Q: The target is a KTSC domain-containing protein from Gammaproteobacteria: MEDELTIEIDGVQYTALYSVFGDTLTVSLPDESQRYTELRGLNPISAARVHLRAYVGGVTKQKKQEV

The starting nanobody, numbered sequentially along its chain, is: QVQLVESGGGLVQPGGSLRLSCAASGSDFRISNMGWYRQAPGKQRELVAHITFNGYIKYADSVKGRFTISRDNAKNTVYLQMNSLKPEDTAVYYCNEQTPKVEGGTYIYPPGDTSWGQGTQVTVSS

Predicted starting complex, target first:
Amino acid sequence: MEDELTIEIDGVQYTALYSVFGDTLTVSLPDESQRYTELRGLNPISAARVHLRAYVGGVTKQKKQEV
Amino acid sequence: QVQLVESGGGLVQPGGSLRLSCAASGSDFRISNMGWYRQAPGKQRELVAHITFNGYIKYADSVKGRFTISRDNAKNTVYLQMNSLKPEDTAVYYCNEQTPKVEGGTYIYPPGDTSWGQGTQVTVSS
């Protein structure tokens, strides 16, 4: 049902789980938040990667503002 | 603001059945994920059943085959049908609602953005 996706940004690895139910992609992110979106013909792992990269971008920006 | 009102708890003998209901208001129920949790005295609250806005269902192993979660979006209500009840099912049962934030056609369910009902007591005893 769920598959893993791992990316590496600046030497740090991030892992998300993703699954498809109907036309809906679910991505479970490292902070335990979830994102749901319609695939509409997109490849599931490619779409999940976009969401994980967006998550990482948000977390990285937040760290820089705290320093 | 989200309000969740549980009902249907009570005292029942082992092997009996109960149906819990949770009526939600103050939210867009159609896009909310709903769940039932329970907490016995001295124990941590644990997931019993979860149903997403698009119909994906998950159960705790201890209740599979005995409990059924369902939802009625027209009534803003989630149900838990509990069959073949055992003394170890004794607990306060809580309804839970996860409300999404919407960004560019994506529903985002943050882990800290949840609402809880007041709970309903279920007691399974001879």

Where is the site?

A: Mostly on the target's strands, at F21, T24 and E32 through T37, with D31 in a loop and H51 in a helix. All structures and binding outcomes here are computed by a prediction model, not measured. Each mutant is compared with the parent, the best nanobody so far.

Q: What does F53Y+Y109R do, in CDR2 and CDR3?

A: The starting parent has no reliable docked position, so neither old residue has known contacts. The mutant is predicted to bind worse. It also fails to settle, leaving no contacts to explain why.

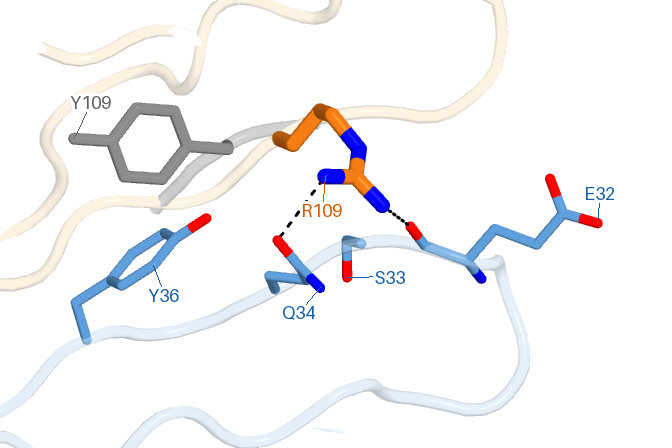
Y109R near target E32, S33, Q34 and Y36, with the old side chain gray, the new one orange and target residues blue. In every panel, a dashed line is a polar contact in that particular model; the text follows the consensus of the predictions, so the two can differ.

Q: And Y56R+Y109F, in the same loops of that unsettled parent?

A: Predicted binding is about unchanged, although a pose appears. R56 rests on target F21, while F109 lies against target Y36 and makes a backbone hydrogen bond with target Q34.

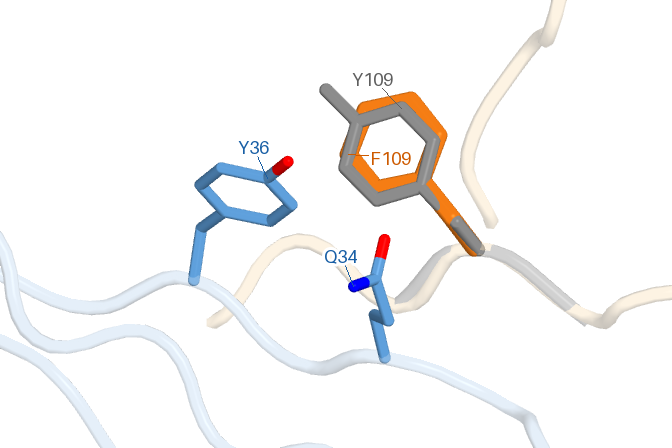
Y109F with target Q34 and Y36.

Q: What about Y56E+Y109F, from the same start?

A: This is predicted to improve binding and becomes the parent. E56 lies on target F21, and F109 makes the same contacts as in the previous mutant. Only position 56 separates the two, so glutamate is favored over arginine, though their shared contact doesn't say why.

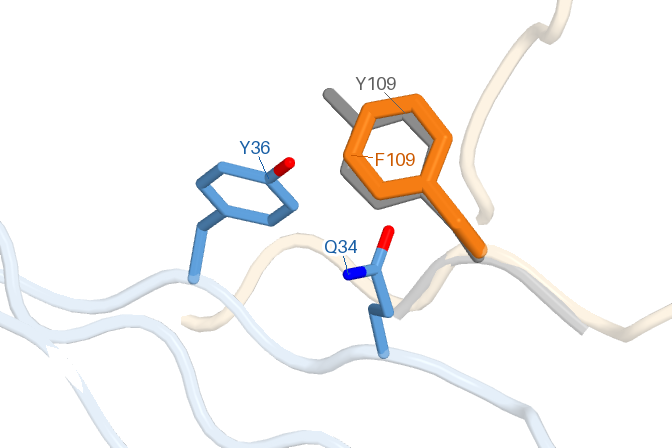
Y109F beside target Q34 and Y36.

Q: E56F+G105A? Besides E56 on target F21, this changes a CDR3 glycine grazing target Y36 and T37.

A: The pair is predicted to be harmful. Both positions keep their contacts, but binder N54 loses its hydrogen bond to target T24. Either swap might shift the loops.

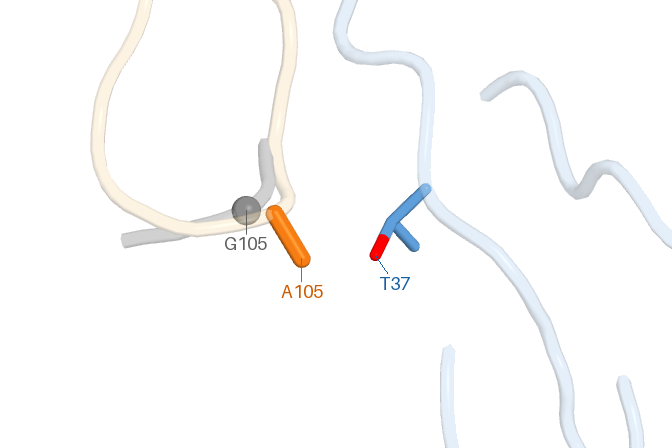
G105A with target T37.

Q: Binder F53 sits against target Y36. What happens with F53H?

A: It is predicted to impair binding severely, and no dependable pose remains. Histidine is smaller and more polar, so it probably cannot replace the phenyl ring's hydrophobic packing.

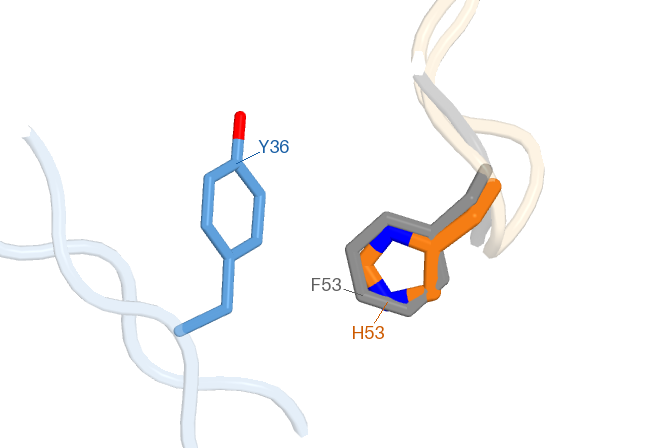
F53H with target Y36.

Q: Q98R changes a CDR3 residue with no lasting target contact. Does it matter?

A: The mutant is predicted to bind more tightly and is the new parent. R98 brushes target E32 and Q34. Attraction to the acidic E32 is plausible, but the contact is faint.

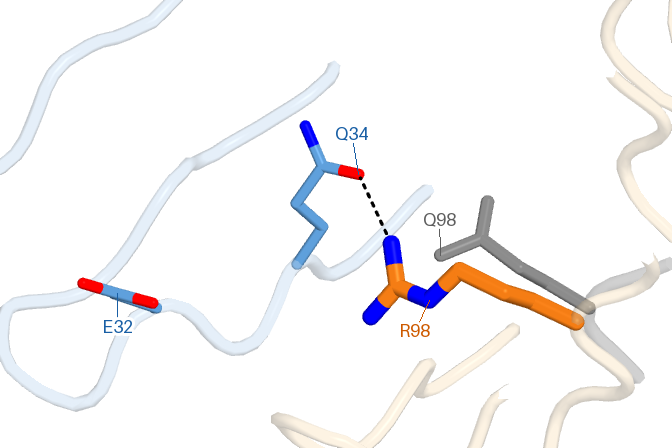
Q98R with target E32 and Q34.

Q: What of P110R+G112E in CDR3? P110 skims target S33, and G112 has no steady partner.

A: Together they are predicted to be helpful, and both carry forward. R110 still only skims S33 and E112 finds no partner, so the contacts neither explain the gain nor single out a swap.

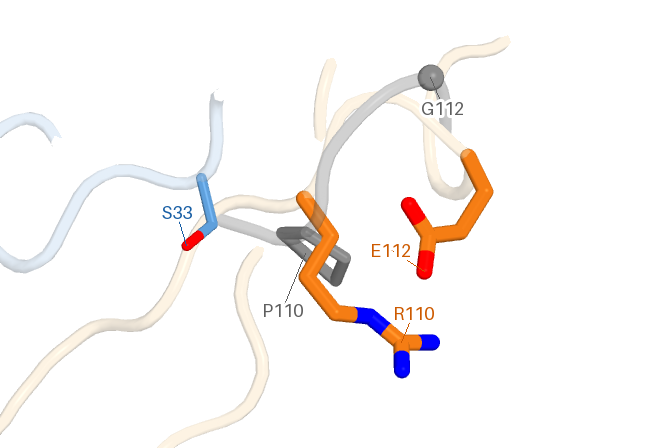
P110R+G112E with target S33.

Q: F109Y+R110N? F109 holds target Q34 by the backbone and leans on Y36, while R110 grazes target S33.

A: This mutant is predicted to bind more weakly. The same contacts persist, so the cause is unclear: perhaps the added hydroxyl, perhaps the lost charge.

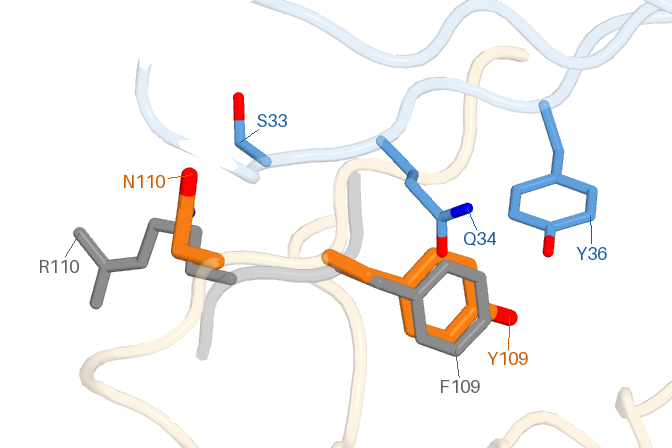
F109Y+R110N with target S33, Q34 and Y36.

Q: How about T106A+F109Q, changing CDR3's contact with target R35 along with those to Q34 and Y36?

A: It is predicted to bind far worse, with no trustworthy pose. Shrinking one side chain and making the other polar likely strips away packing, though their shares cannot be separated.

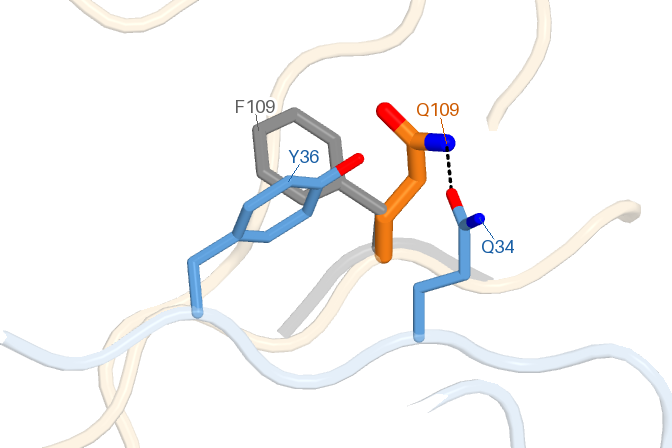
F109Q with target Q34 and Y36.

Q: And E56G+F109Y, at the positions facing target F21, Q34 and Y36?

A: These swaps are predicted to be very harmful. Y109 keeps the old contacts and binder T106 gains a hydrogen bond to target T37, but G56 leaves F21. The earlier F109Y mutant suffers less, which hints that the missing side chain at 56 matters.

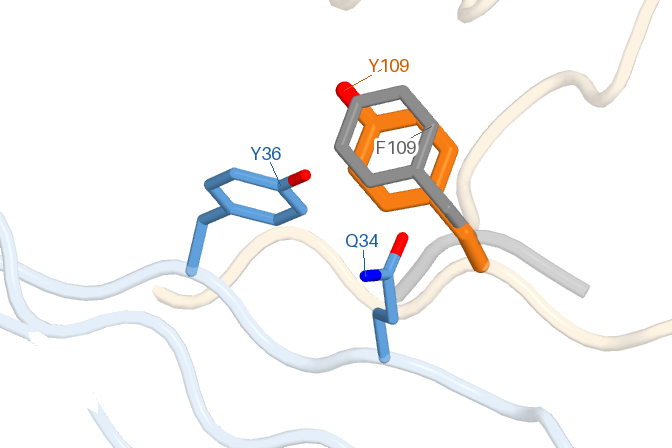
F109Y with target Q34 and Y36.

Q: In CDR2, N54 hydrogen-bonds to target T24. What does N54D do?

A: It is predicted to impair binding greatly. D54 loses that bond and merely brushes target F21, T24 and Y36. Aspartate has a similar shape but lacks the amide's hydrogen-bond donor, which T24 may need.

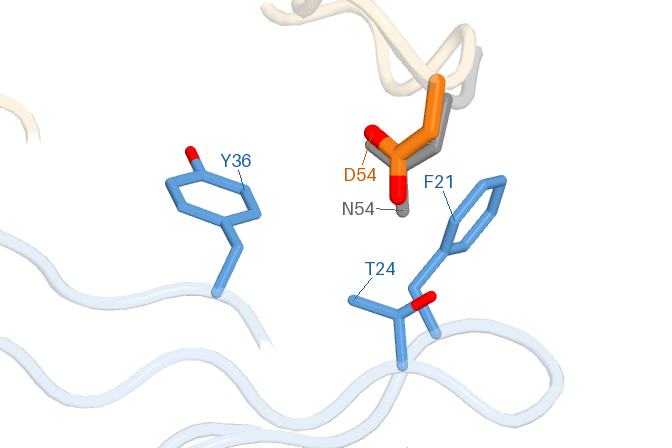
N54D with target F21, T24 and Y36.

Q: And N54Y, at that same partner of target T24?

A: This too is predicted to bind far more weakly. Y54 presses against target F21, T24 and Y36 and hydrogen-bonds to T26. Both replacements forfeit the T24 bond, suggesting it is worth more than the extra contacts.

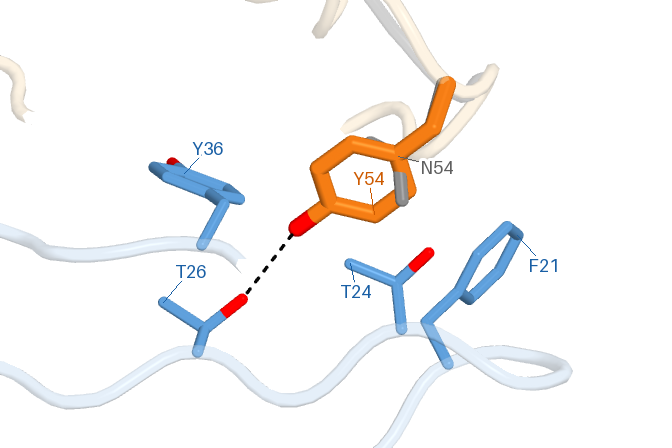
N54Y with target F21, T24, T26 and Y36.

Q: CDR3's I108 rests on target R35. What about I108S?

A: It is predicted to be strongly harmful. S108 hardly reaches target Q34 and R35. Arginine's long carbon stem offers a hydrophobic surface that serine is probably too small and polar to cover.

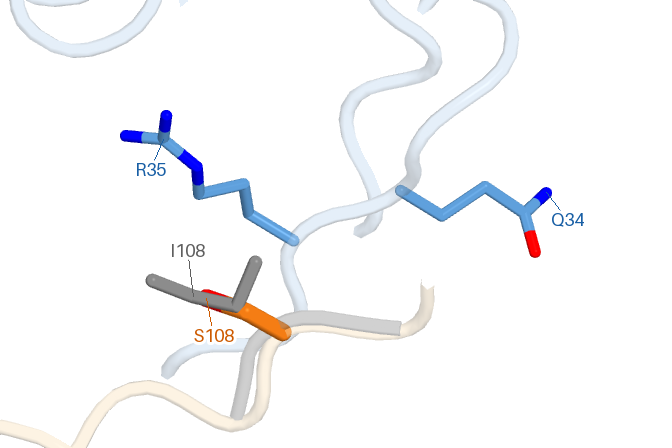
I108S with target Q34 and R35.

Q: Y107H+F109K? These CDR3 residues make backbone hydrogen bonds with target Y36 and Q34, respectively, and F109 also lies on Y36.

A: The mutant is predicted to bind much worse and has no settled pose. Histidine and lysine can form the same backbone bonds, so the original rings may help hold this strand-like pairing in place.

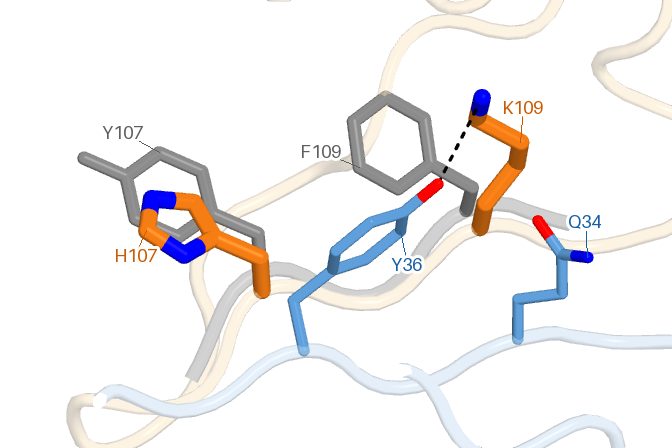
Y107H+F109K with target Q34 and Y36.

Q: What comes of E56L+T106V, where the old residues touch target F21 and R35?

A: The pair is predicted to impair binding sharply. L56 still meets F21, and V106 reaches both R35 and target H51. The contacts don't explain the loss, though each swap removes a polar group.

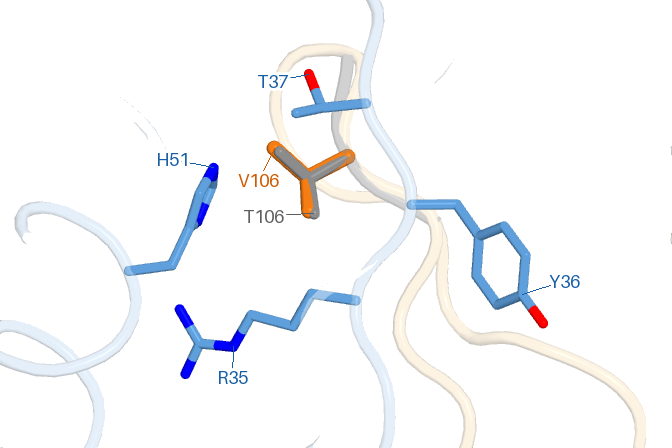
T106V with target R35, Y36, T37 and H51.

Q: G55L+E56I? In CDR2, G55 grazes target F21 and E56 rests on it.

A: It is predicted to bind much more weakly. I56 stays on F21, but L55 makes no steady contact. Binder T106 gains a hydrogen bond to target T37, while binder N33 loses one to target Y36. Replacing a flexible glycine may distort the turn, though neither swap is isolated.

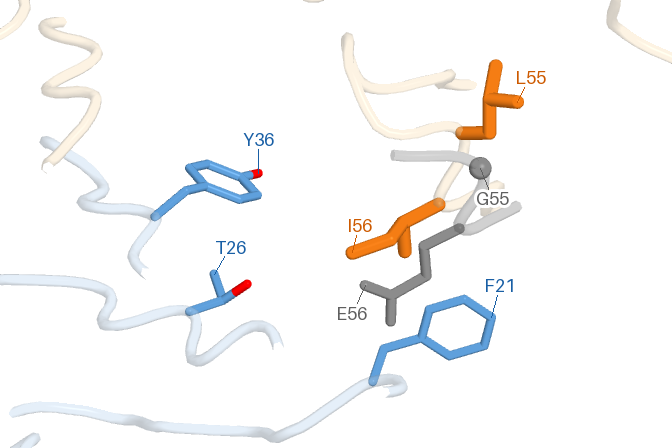
G55L+E56I with target F21, T26 and Y36.

Q: And F53L+I108V, at the residues lying on target Y36 and R35?

A: These are predicted to be very harmful. Both contacts survive, but with smaller side chains, which suggests that hydrophobic character is not enough without the right size and shape.

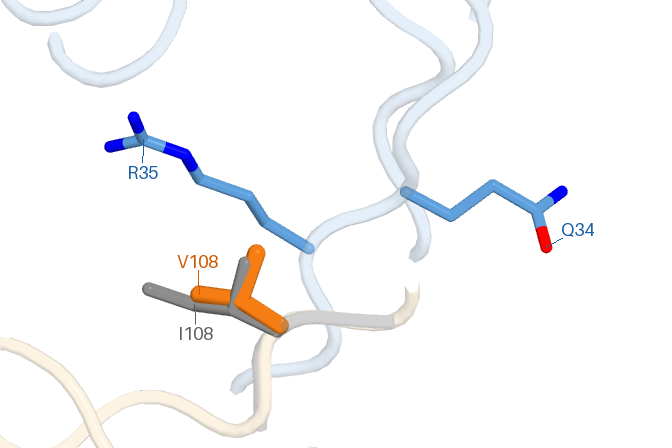
I108V with target Q34 and R35.

Q: E56R+R98Q? E56 sits on target F21, and in this parent R98 has no lasting contact.

A: The mutant is predicted to bind worse. R56 keeps F21 and adds a hydrogen bond to target S19, Q98 has no steady partner, and binder N33 loses its bond to target Y36. The result fits the earlier preferences for E56 and R98.

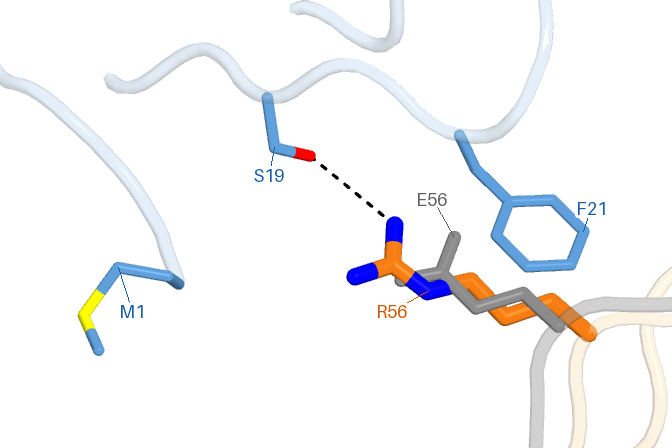
E56R with target M1, S19 and F21.

Q: In CDR1, N33 hydrogen-bonds to target Y36. What does N33Y do?

A: It is predicted to impair binding heavily, and the pose becomes unreliable. A bulky ring probably cannot fit where the small amide makes its bond.

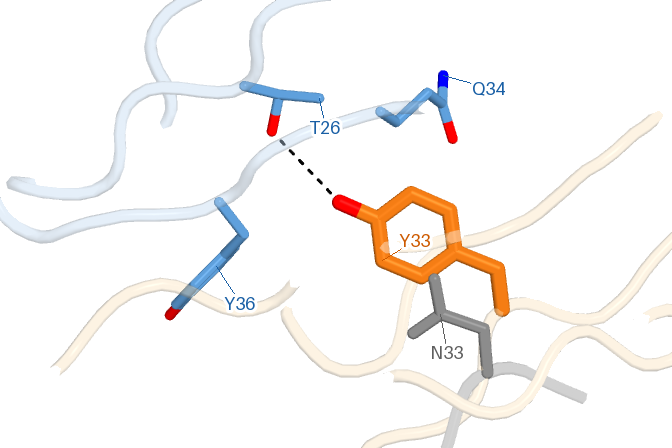
N33Y with target T26, Q34 and Y36.

Q: Which design is best overall?

A: The one carrying Y56E+Q98R+Y109F+P110R+G112E. It is predicted to bind far better than the start, with moderate confidence in the interface. Its sequence is: QVQLVESGGGLVQPGGSLRLSCAASGSDFRISNMGWYRQAPGKQRELVAHITFNGEIKYADSVKGRFTISRDNAKNTVYLQMNSLKPEDTAVYYCNERTPKVEGGTYIFRPEDTSWGQGTQVTVSS

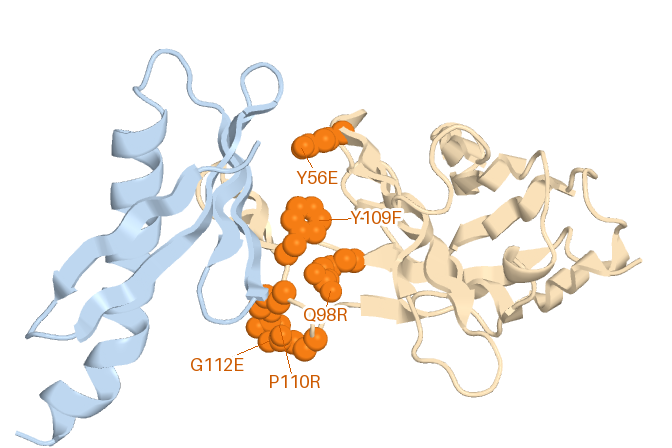
The final complex, with the target pale blue, the nanobody pale orange and side chains that differ from the start as orange spheres.

Q: What does this target want from a binder?

A: The predictions favor a CDR3 that pairs with its strand, backbone to backbone, through binder Y107 and F109 at target Y36 and Q34. Target Y36 is the hub, covered by binder T52, F53 and F109 and hydrogen-bonded by binder N33. Binder T106 and I108 cover target R35, and binder P111 lies on target E32 and S33.

They favor phenylalanine at binder positions 53 and 109, a full-sized hydrophobic residue at 108, and asparagine at 33 and at 54, the partner of target T24. Beside target F21, glutamate at 56 fares best, although its alternatives all come with other swaps. R98 and the R110/E112 pair help for less clear reasons.

The predictions argue against shrinking the packing residues, making them polar, or replacing either asparagine with a bulky ring. Extra contacts are a poor guide here, since several mutants gain them and are still predicted to bind worse.